# A helical minibinder against an archaeal lipoate–protein ligase

The target is an archaeal lipoate–protein ligase, possibly just one domain of it: MRTITHVYKPKDGKMIRVILALDNGKISKVVFAGDFFIDPPEKIKELENTLNGKGIEEALHLIETLLGEKVNLIGCSIEDFKKALHEAYTKSRA

The starting design is a 90-residue minibinder: MKEFFKNLSEEERRALRAFAVNLEHELKQGVVDKEIVDGLMNLLLELLAKGNPKEAFKKMTEEIKRFYGTPEYKKALKSFISFIKEVLKQ

The two are predicted to dock like this:
């Protein structure tokens, strides 16, 4: 099993670094870091834990669900998280 | 120096808390990315109102950046987080 690191940097946004490992096409590790703030800040760990064991399509949906309510993002958007993960996933398959 | 931080707004306090947790999250990754750390510092400074608290934090971040590439860098970042947590207890 191989861990990859991908950096997503939208033109006018902040950087999101994704560390991703897959096991049989499902997420076995994911870490989101970057120069953004998420409030409440504990949400990032909740997201990372929830995505474990998920395939990519379910994971992208869970990002929408988990970050779409009672979460304030500064410096990035929900779409940025989805793109960052999807790009990391694509790299891990290559 | 704690005396300069007695009158932080609720928004400034939330920014400090978010900064501390996000920096702590980065530190736990084992290898600390300078670009992420610098970006977090810049975002914090953007969210602080002009005045003595902002200038004090700016000076502290500049001092920490001088340690980049040395073993003391992570220690300085951890000390900064601890200082911020003490400020937030006021």
């Amino acid at each position: 099993m191989r861990t990859i690191t991908h950096v997503y940097k939208p033109k006018d946004g902040k950087m999101i670094r994704v560390i991703l490992a897959l096991d049989n096409g499902k997420i076995s590790k994911v870490v989101f870091a970057g120069d953004f703030f998420i409030d409440p800040p504990e949400k990032i760990k909740e997201l990372e834990n929830t995505l474990n064991g998920k395939g990519i399509e379910e994971a992208l949906h869970l990002i929408e669900t988990l970050l779409g309510e009672k979460v304030n993002l500064i410096g990035c958007s929900i779409e940025d998280f989805k793109k960052a993960l999807h790009e990391a996933y694509t790299k891990s398959r290559a | 120096m704690k005396e300069f931080f007695k009158n932080l707004s609720e928004e400034e306090r939330r920014a400090l808390r978010a900064f501390a947790v996000n920096l702590e999250h980065e530190l736990k990754q084992g290898v600390v990315d300078k670009e992420i750390v610098d970006g977090l510092m810049n975002l914090l400074l953007e969210l602080l109102a002009k005045g003595n608290p902002k200038e004090a934090f700016k000076k502290m971040t500049e001092e920490i950046k001088r340690f980049y590439g040395t073993p003391e860098y992570k220690k300085a970042l951890k000390s900064f987080i601890s200082f911020i947590k003490e400020v937030l207890k006021q």

The site spans several target strands, the loop containing Asp35 and Phe36, and a helix carrying Pro41 and Glu48. The binder meets it with its first two helices and the loop between them. All structures and outcomes here come from computation, and no affinity has been measured. Every mutation is in the binder, and each variant is made from the best design so far and compared with it.

## The connecting loop and the scaffold

We begin with valine 32 to alanine, at a loop position with no stable target contact. The mutation is predicted to make a far better binder and is carried forward. Ala32 makes no stable contact either, but the first helix resettles. Binder Asn22 now meets target Phe37 and hydrogen-bonds to the Ile38 backbone, while binder His25 trades its hydrogen bonds for contact with target Pro41, and binder Glu26 loses its salt bridge. The benefit seems indirect, perhaps through the loop's shape.

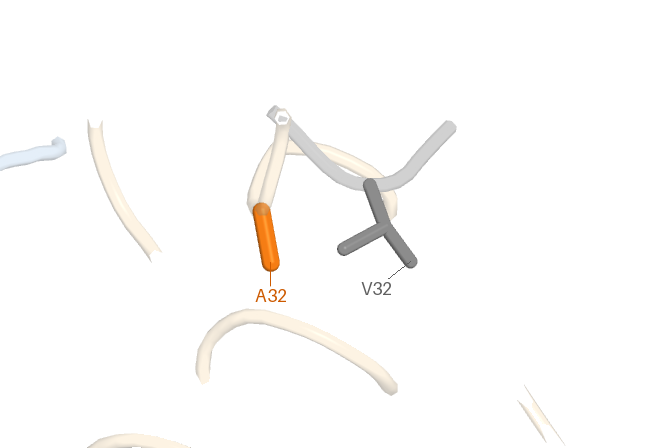
Valine 32 to alanine, with the old binder overlaid on the new pose, the old side chain gray and the new one orange; target residues, blue in close-ups, are too distant to appear. Each close-up shows one of several predicted models, with close polar atoms joined by dashes; some don't hold up in repeat predictions, and the text doesn't count them.

Lysine 54 to arginine changes a third-helix residue that also has no lasting target contact. Predicted affinity falls. Arginine keeps the charge and likewise stays off the target, so the contacts offer no explanation.

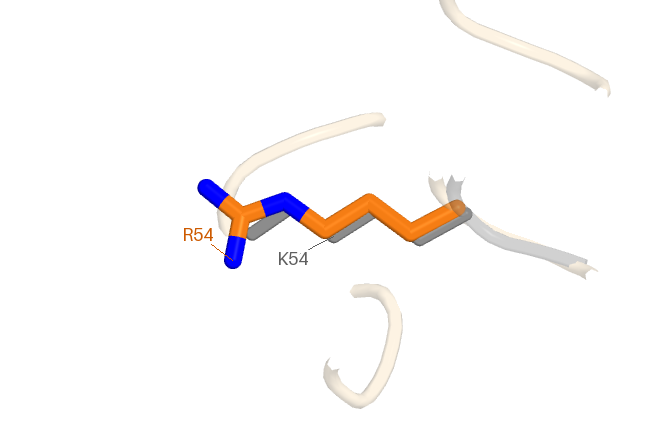
Lysine 54 to arginine, with the old binder overlaid on the new pose and no target residue near enough to draw.

## The first helix at target Phe37

Phenylalanine 19 to tyrosine adds a hydroxyl to a ring that rests against target Phe37. This variant is predicted to bind far worse. Tyr19 still touches Phe37, but binder Asn22 loses its hold on target Phe37 and Ile38. The hydroxyl may be hard to accommodate in a close, nonpolar contact.

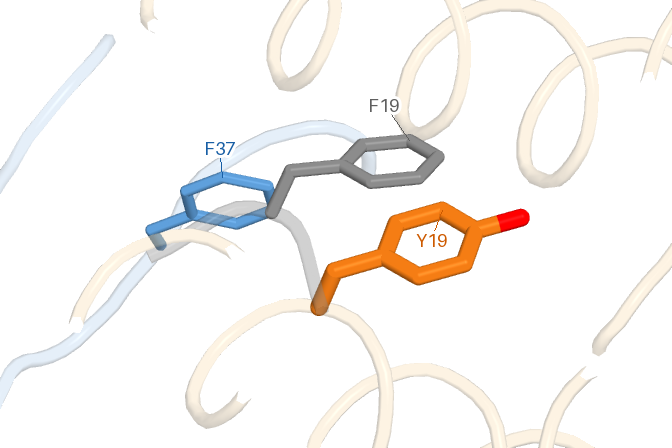
Phenylalanine 19 to tyrosine, beside target Phe37.

Next door, alanine 18 to proline alters another residue touching target Phe37. The prediction is a much poorer binder. Pro18 keeps that contact, but binder Asn22 leaves the ring and binder Glu35 loses its salt bridge to target Arg17. Proline lacks the amide hydrogen that helical bonding needs, so distortion of the helix is a likely cause.

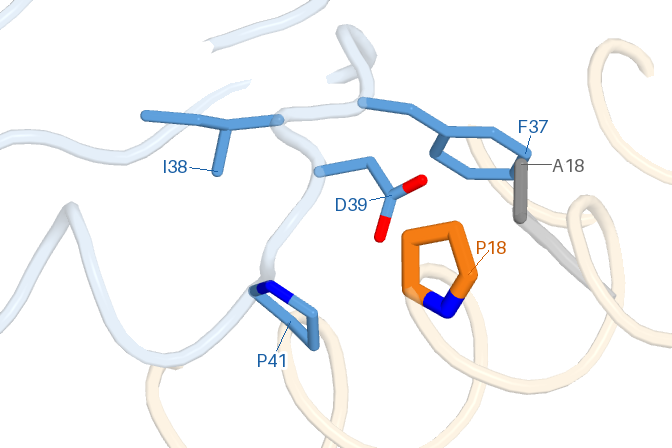
Alanine 18 to proline, with target Phe37, Ile38, Asp39 and Pro41.

## The second helix and the target's strands and loops

Leucine 40 to lysine comes with phenylalanine 80 to methionine. Leu40 lies against target Asp35 and Phe37, while Phe80, in the fourth helix, has no stable target contact. Computed affinity rises, and both mutations are kept.

Lys40 retains contact with Phe37 and hydrogen-bonds to the backbone of target Gly34 and Phe36. Lysine suits such a spot because its hydrocarbon stem can lie along a ring while its amino group reaches carbonyl oxygens. Met80 stays off the target, but this variant cannot apportion the gain between the two.

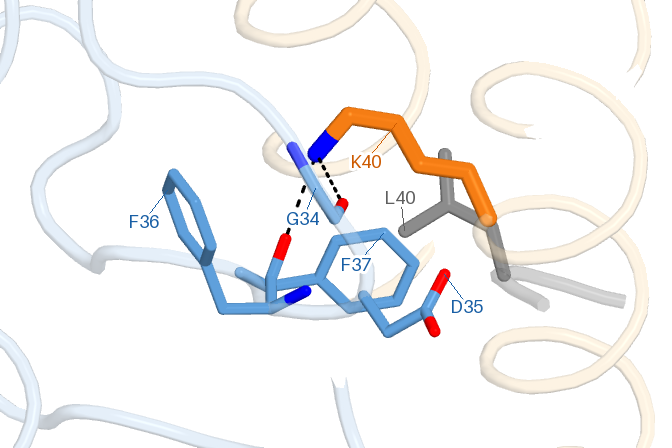
Leucine 40 to lysine, with target Gly34, Asp35, Phe36 and Phe37.

The next variant pairs valine 31 to threonine with glutamate 35 to asparagine. Val31, in the loop, touches target Ile19; Glu35 lies against target Met15 and forms a salt bridge with target Arg17. The variant is expected to bind much worse. Thr31 keeps the Ile19 contact and gains a backbone hydrogen bond to target Arg17, but the shorter, neutral Asn35 makes no stable contact. I suspect the lost salt bridge, although neither mutation is isolated.

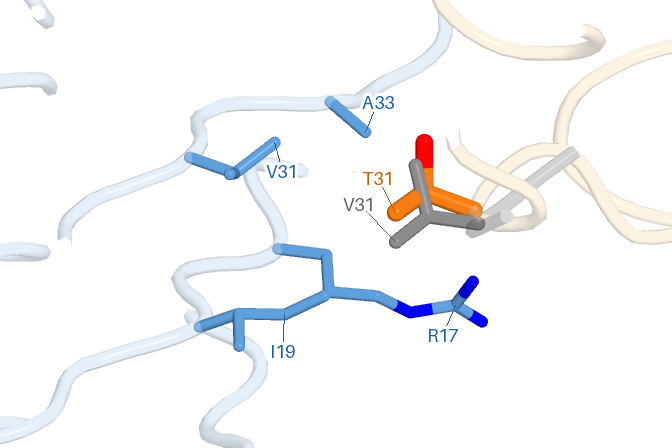
Valine 31 to threonine, with target Arg17, Ile19, Val31 and Ala33.

Arginine 14 to glutamate and glutamate 35 to tryptophan replace residues that form salt bridges with target Asp39 and Arg17, respectively. Together they are predicted to leave a far poorer binder. Glu14 puts negative charge beside Asp39, and Trp35 touches target Val7 and Met15 but cannot pair with the arginine. Either change could be costly, and the new nonpolar contact apparently does not compensate.

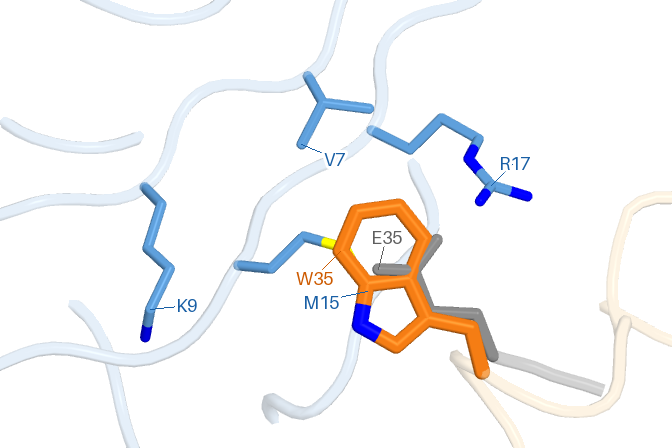
Glutamate 35 to tryptophan, with target Val7, Lys9, Met15 and Arg17.

Lysine 40 to tryptophan replaces the side chain that touches target Phe37 and bonds to the Gly34 and Phe36 backbone. Predicted affinity drops sharply. The variant cannot be placed reliably, so its contacts are uncertain. A rigid indole is plausibly too bulky here and a poor substitute for the amino group.

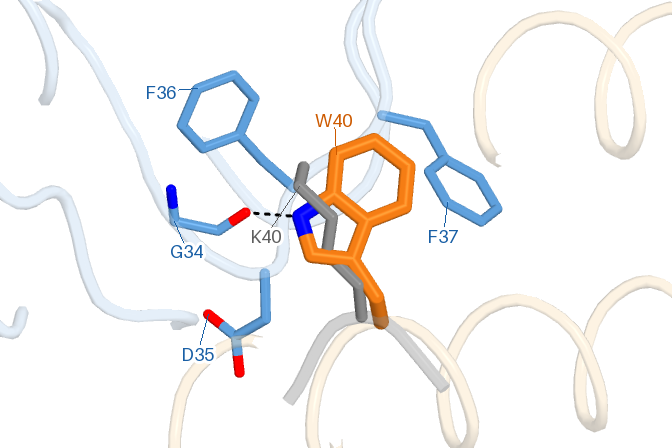
Lysine 40 to tryptophan, with target Gly34, Asp35, Phe36 and Phe37.

Isoleucine 36 to leucine reshapes a side chain lying against target Arg17 and Ala33. The variant is predicted to bind worse. Leu36 keeps Ala33 but exchanges Arg17 for target Met15 and Gly34. Since the two residues are isomers, isoleucine's branching may simply fit these strands better.

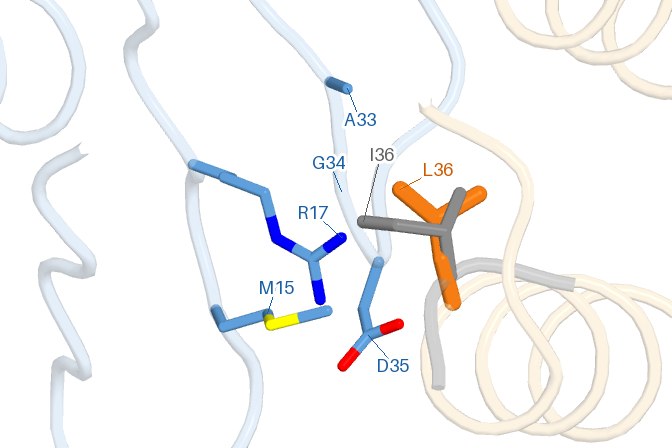
Isoleucine 36 to leucine, with target Met15, Arg17, Ala33, Gly34 and Asp35.

Leucine 43 to tryptophan enlarges a residue nestled against target Phe36, Phe37 and Ile74. The modelled result is a far poorer binder. Trp43 keeps Phe37, reaches target Lys14, Asp35 and Gly75, and hydrogen-bonds to the Asp35 backbone. However, it leaves Phe36 and Ile74, and binder Glu46 loses its salt bridge to target Lys14. The ring seems too large for the recess that leucine fills.

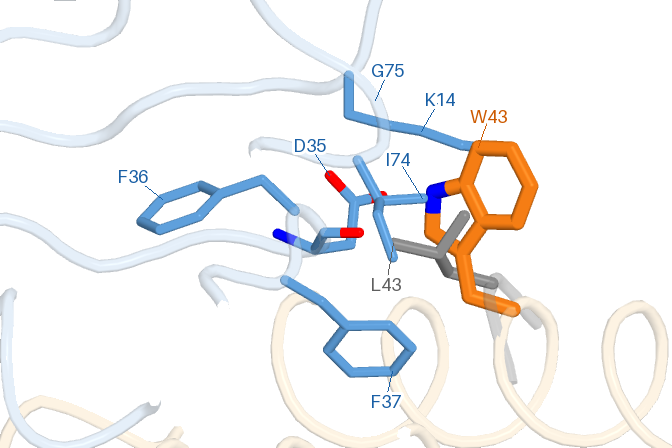
Leucine 43 to tryptophan, with target Lys14, Asp35, Phe36, Phe37, Ile74 and Gly75.

Glutamate 26 to glutamine, in the first helix, is combined with leucine 44 to valine in the second. The original residues touch target Ala33 and Phe37, respectively. Expected affinity falls. Both replacements keep those contacts, though binder Asn22 loses a hydrogen bond to the target's Pro41 backbone. This variant alone cannot say which mutation is responsible.

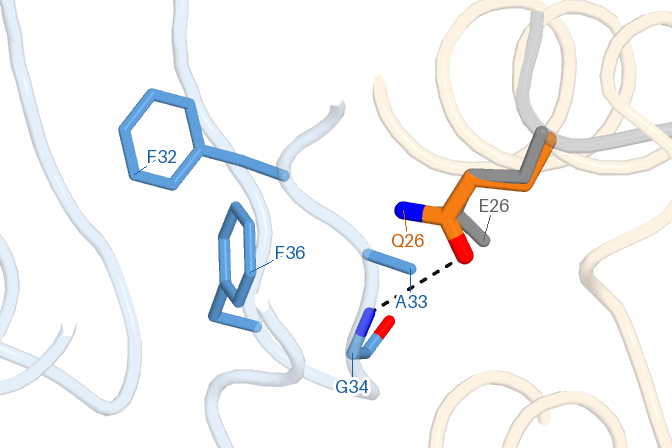
Glutamate 26 to glutamine, with target Phe32, Ala33, Gly34 and Phe36.

Lysine 40 to valine puts a short, branched residue where lysine meets target Phe37 and the nearby backbone. This variant is predicted to bind far worse. Val40 touches target Asp35 and Phe37, much as the original leucine does, but offers no side-chain hydrogen bonds, and binder Asn22 loses its own bonds to the target backbone. Taken with leucine and tryptophan, this suggests that the position favors lysine's slender reach and charged tip.

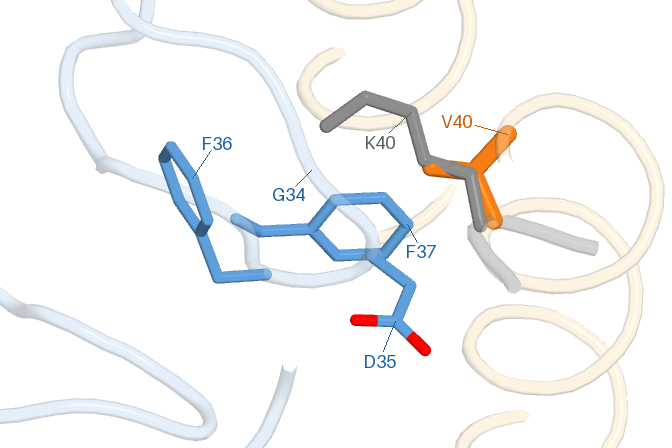
Lysine 40 to valine, with target Gly34, Asp35, Phe36 and Phe37.

## The nonpolar patch from target Phe37 to Ile44

Asparagine 22 to leucine removes a first-helix amide that hydrogen-bonds to the backbone of target Ile38 and Pro41. It is predicted to make a better binder and becomes the best design so far. Leu22 fits against target Phe37, Ile38, Pro41 and Ile44. These are all nonpolar, and covering them probably repays the loss of hydrogen bonds that come and go between variants.

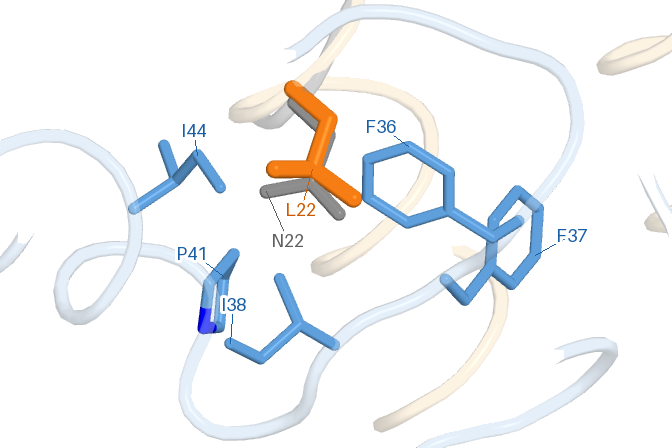
Asparagine 22 to leucine, with target Phe36, Phe37, Ile38, Pro41 and Ile44.

Leucine 44 to valine now appears alone, shortening a side chain that touches target Phe37. Predicted affinity stays about level, and leucine is retained. Val44 still reaches the ring, so either size seems adequate. That points toward Gln26 as the liability in the earlier pair, with the caveat that the background now includes Leu22.

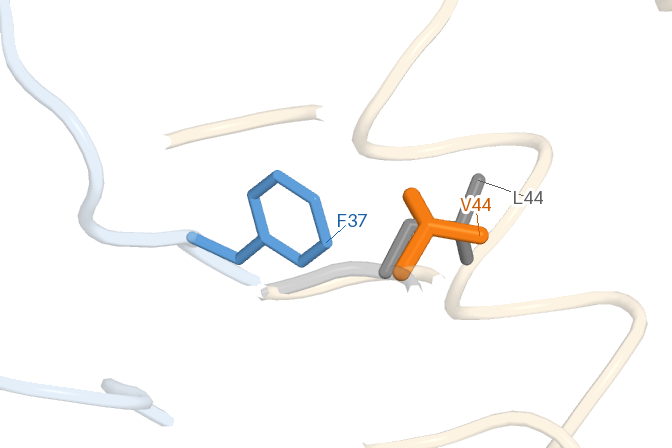
Leucine 44 to valine, beside target Phe37.

## The charged rim and its neighbors

Arginine 14 to alanine truncates the residue that lies against target Asp39 and forms a salt bridge with it. The variant is expected to bind much worse. Ala14 still touches Asp39, but binder Arg17 takes over the salt bridge, abandoning target Glu42, and binder Leu22 loses target Phe37 and Ile38. Arg14 therefore seems to help position the whole helix, consistent with the outcome of the pair containing Glu14.

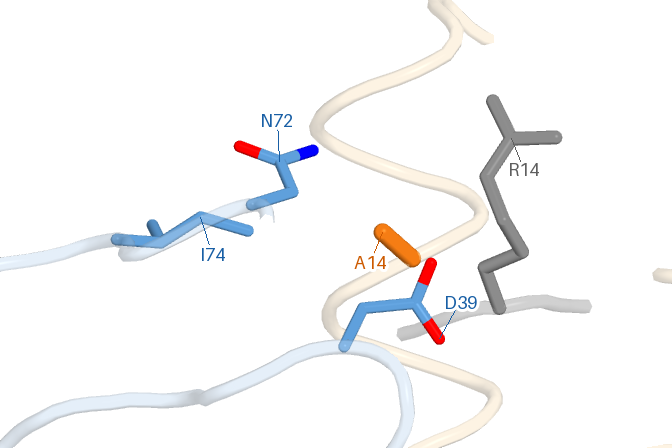
Arginine 14 to alanine, with target Asp39, Asn72 and Ile74.

Glutamate 35 to arginine and leucine 47 to proline both alter the second helix. Glu35 engages target Met15 and Arg17, and Leu47 touches target Phe37 and Ile74. The prediction is a far poorer binder, with no dependable placement on the target. Arg35 would face a like charge, and Pro47 could disrupt the helix; either might suffice.

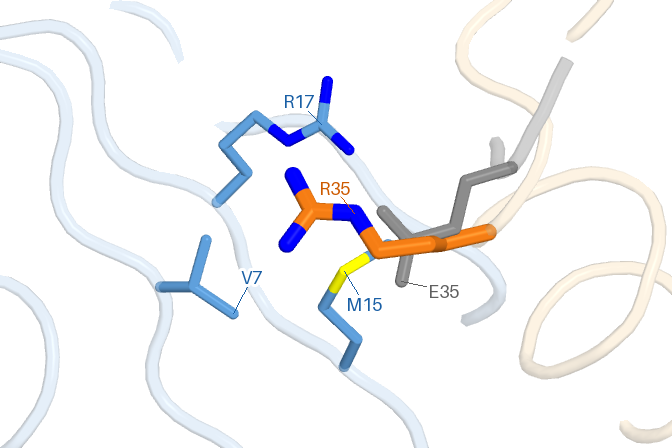
Glutamate 35 to arginine, overlaid on the earlier design's pose, with target Val7, Met15 and Arg17.

Arginine 17 to proline removes the binder's salt-bridge partner for target Glu42. Computed affinity falls. Pro17 only grazes target Pro41, and the cost could reflect the missing charge, strain in the helix, or both.

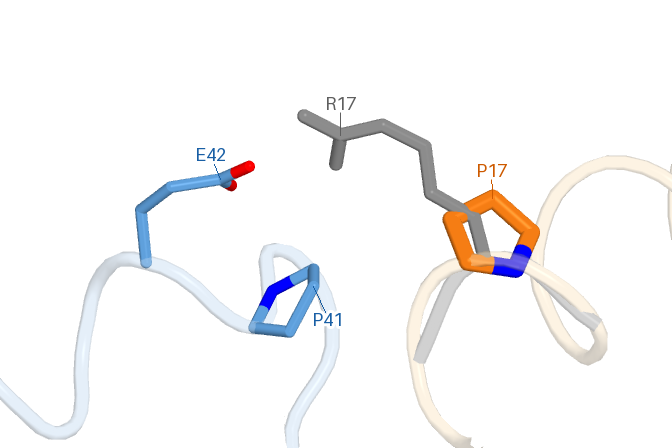
Arginine 17 to proline, with target Pro41 and Glu42.

Phenylalanine 19 to arginine swaps the ring against target Phe37 for a charged side chain. The variant is predicted to bind far worse, and no reliable arrangement of the complex emerges. As with tyrosine, the likely difficulty is a polar group in a place suited to a plain hydrophobic ring.

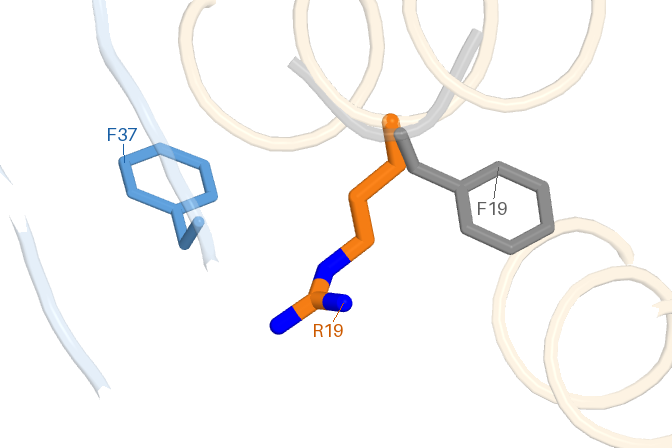
Phenylalanine 19 to arginine, beside target Phe37.

## What the target wants from a binder

The best design overall carries asparagine 22 to leucine, valine 32 to alanine, leucine 40 to lysine and phenylalanine 80 to methionine. Its interface is confidently modelled, and it is predicted to bind far better than the starting design.

Its sequence is: MKEFFKNLSEEERRALRAFAVLLEHELKQGVADKEIVDGKMNLLLELLAKGNPKEAFKKMTEEIKRFYGTPEYKKALKSMISFIKEVLKQ

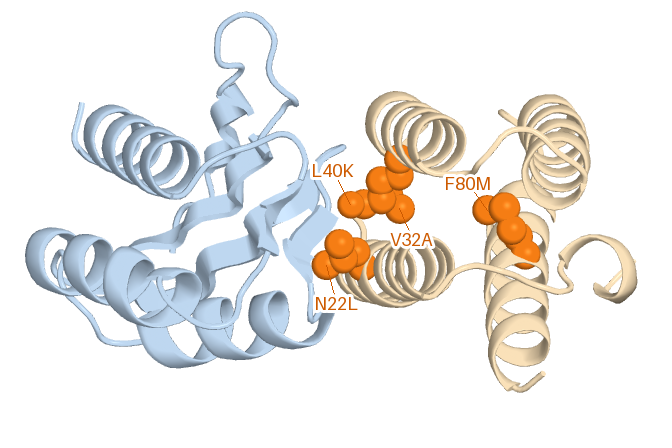
The final complex, with the target pale blue, the binder pale orange and the side chains that differ from the start as orange spheres.

The predictions favor a close nonpolar enclosure of target Phe37, built from binder Ala18, Phe19, Leu22, Leu43, Leu44 and Leu47, with valine tolerated at 44. Leu22 extends that surface toward target Pro41 and Ile44. Elsewhere in the binder, they favor lysine at 40 to reach the target backbone, isoleucine at 36 against the strands, and a small alanine at loop position 32.

Around this core, they favor complementary charges: binder Arg14 and Arg17 opposite target Asp39 and Glu42. Binder Glu35 opposite target Arg17 also looks worth keeping, as does binder Glu26, though both are changed only in pairs. The changes to avoid in the binder are polar groups at 19, tryptophan at 40 or 43, valine at 40, proline in the contacting helices, and the loss or reversal of the rim's charges.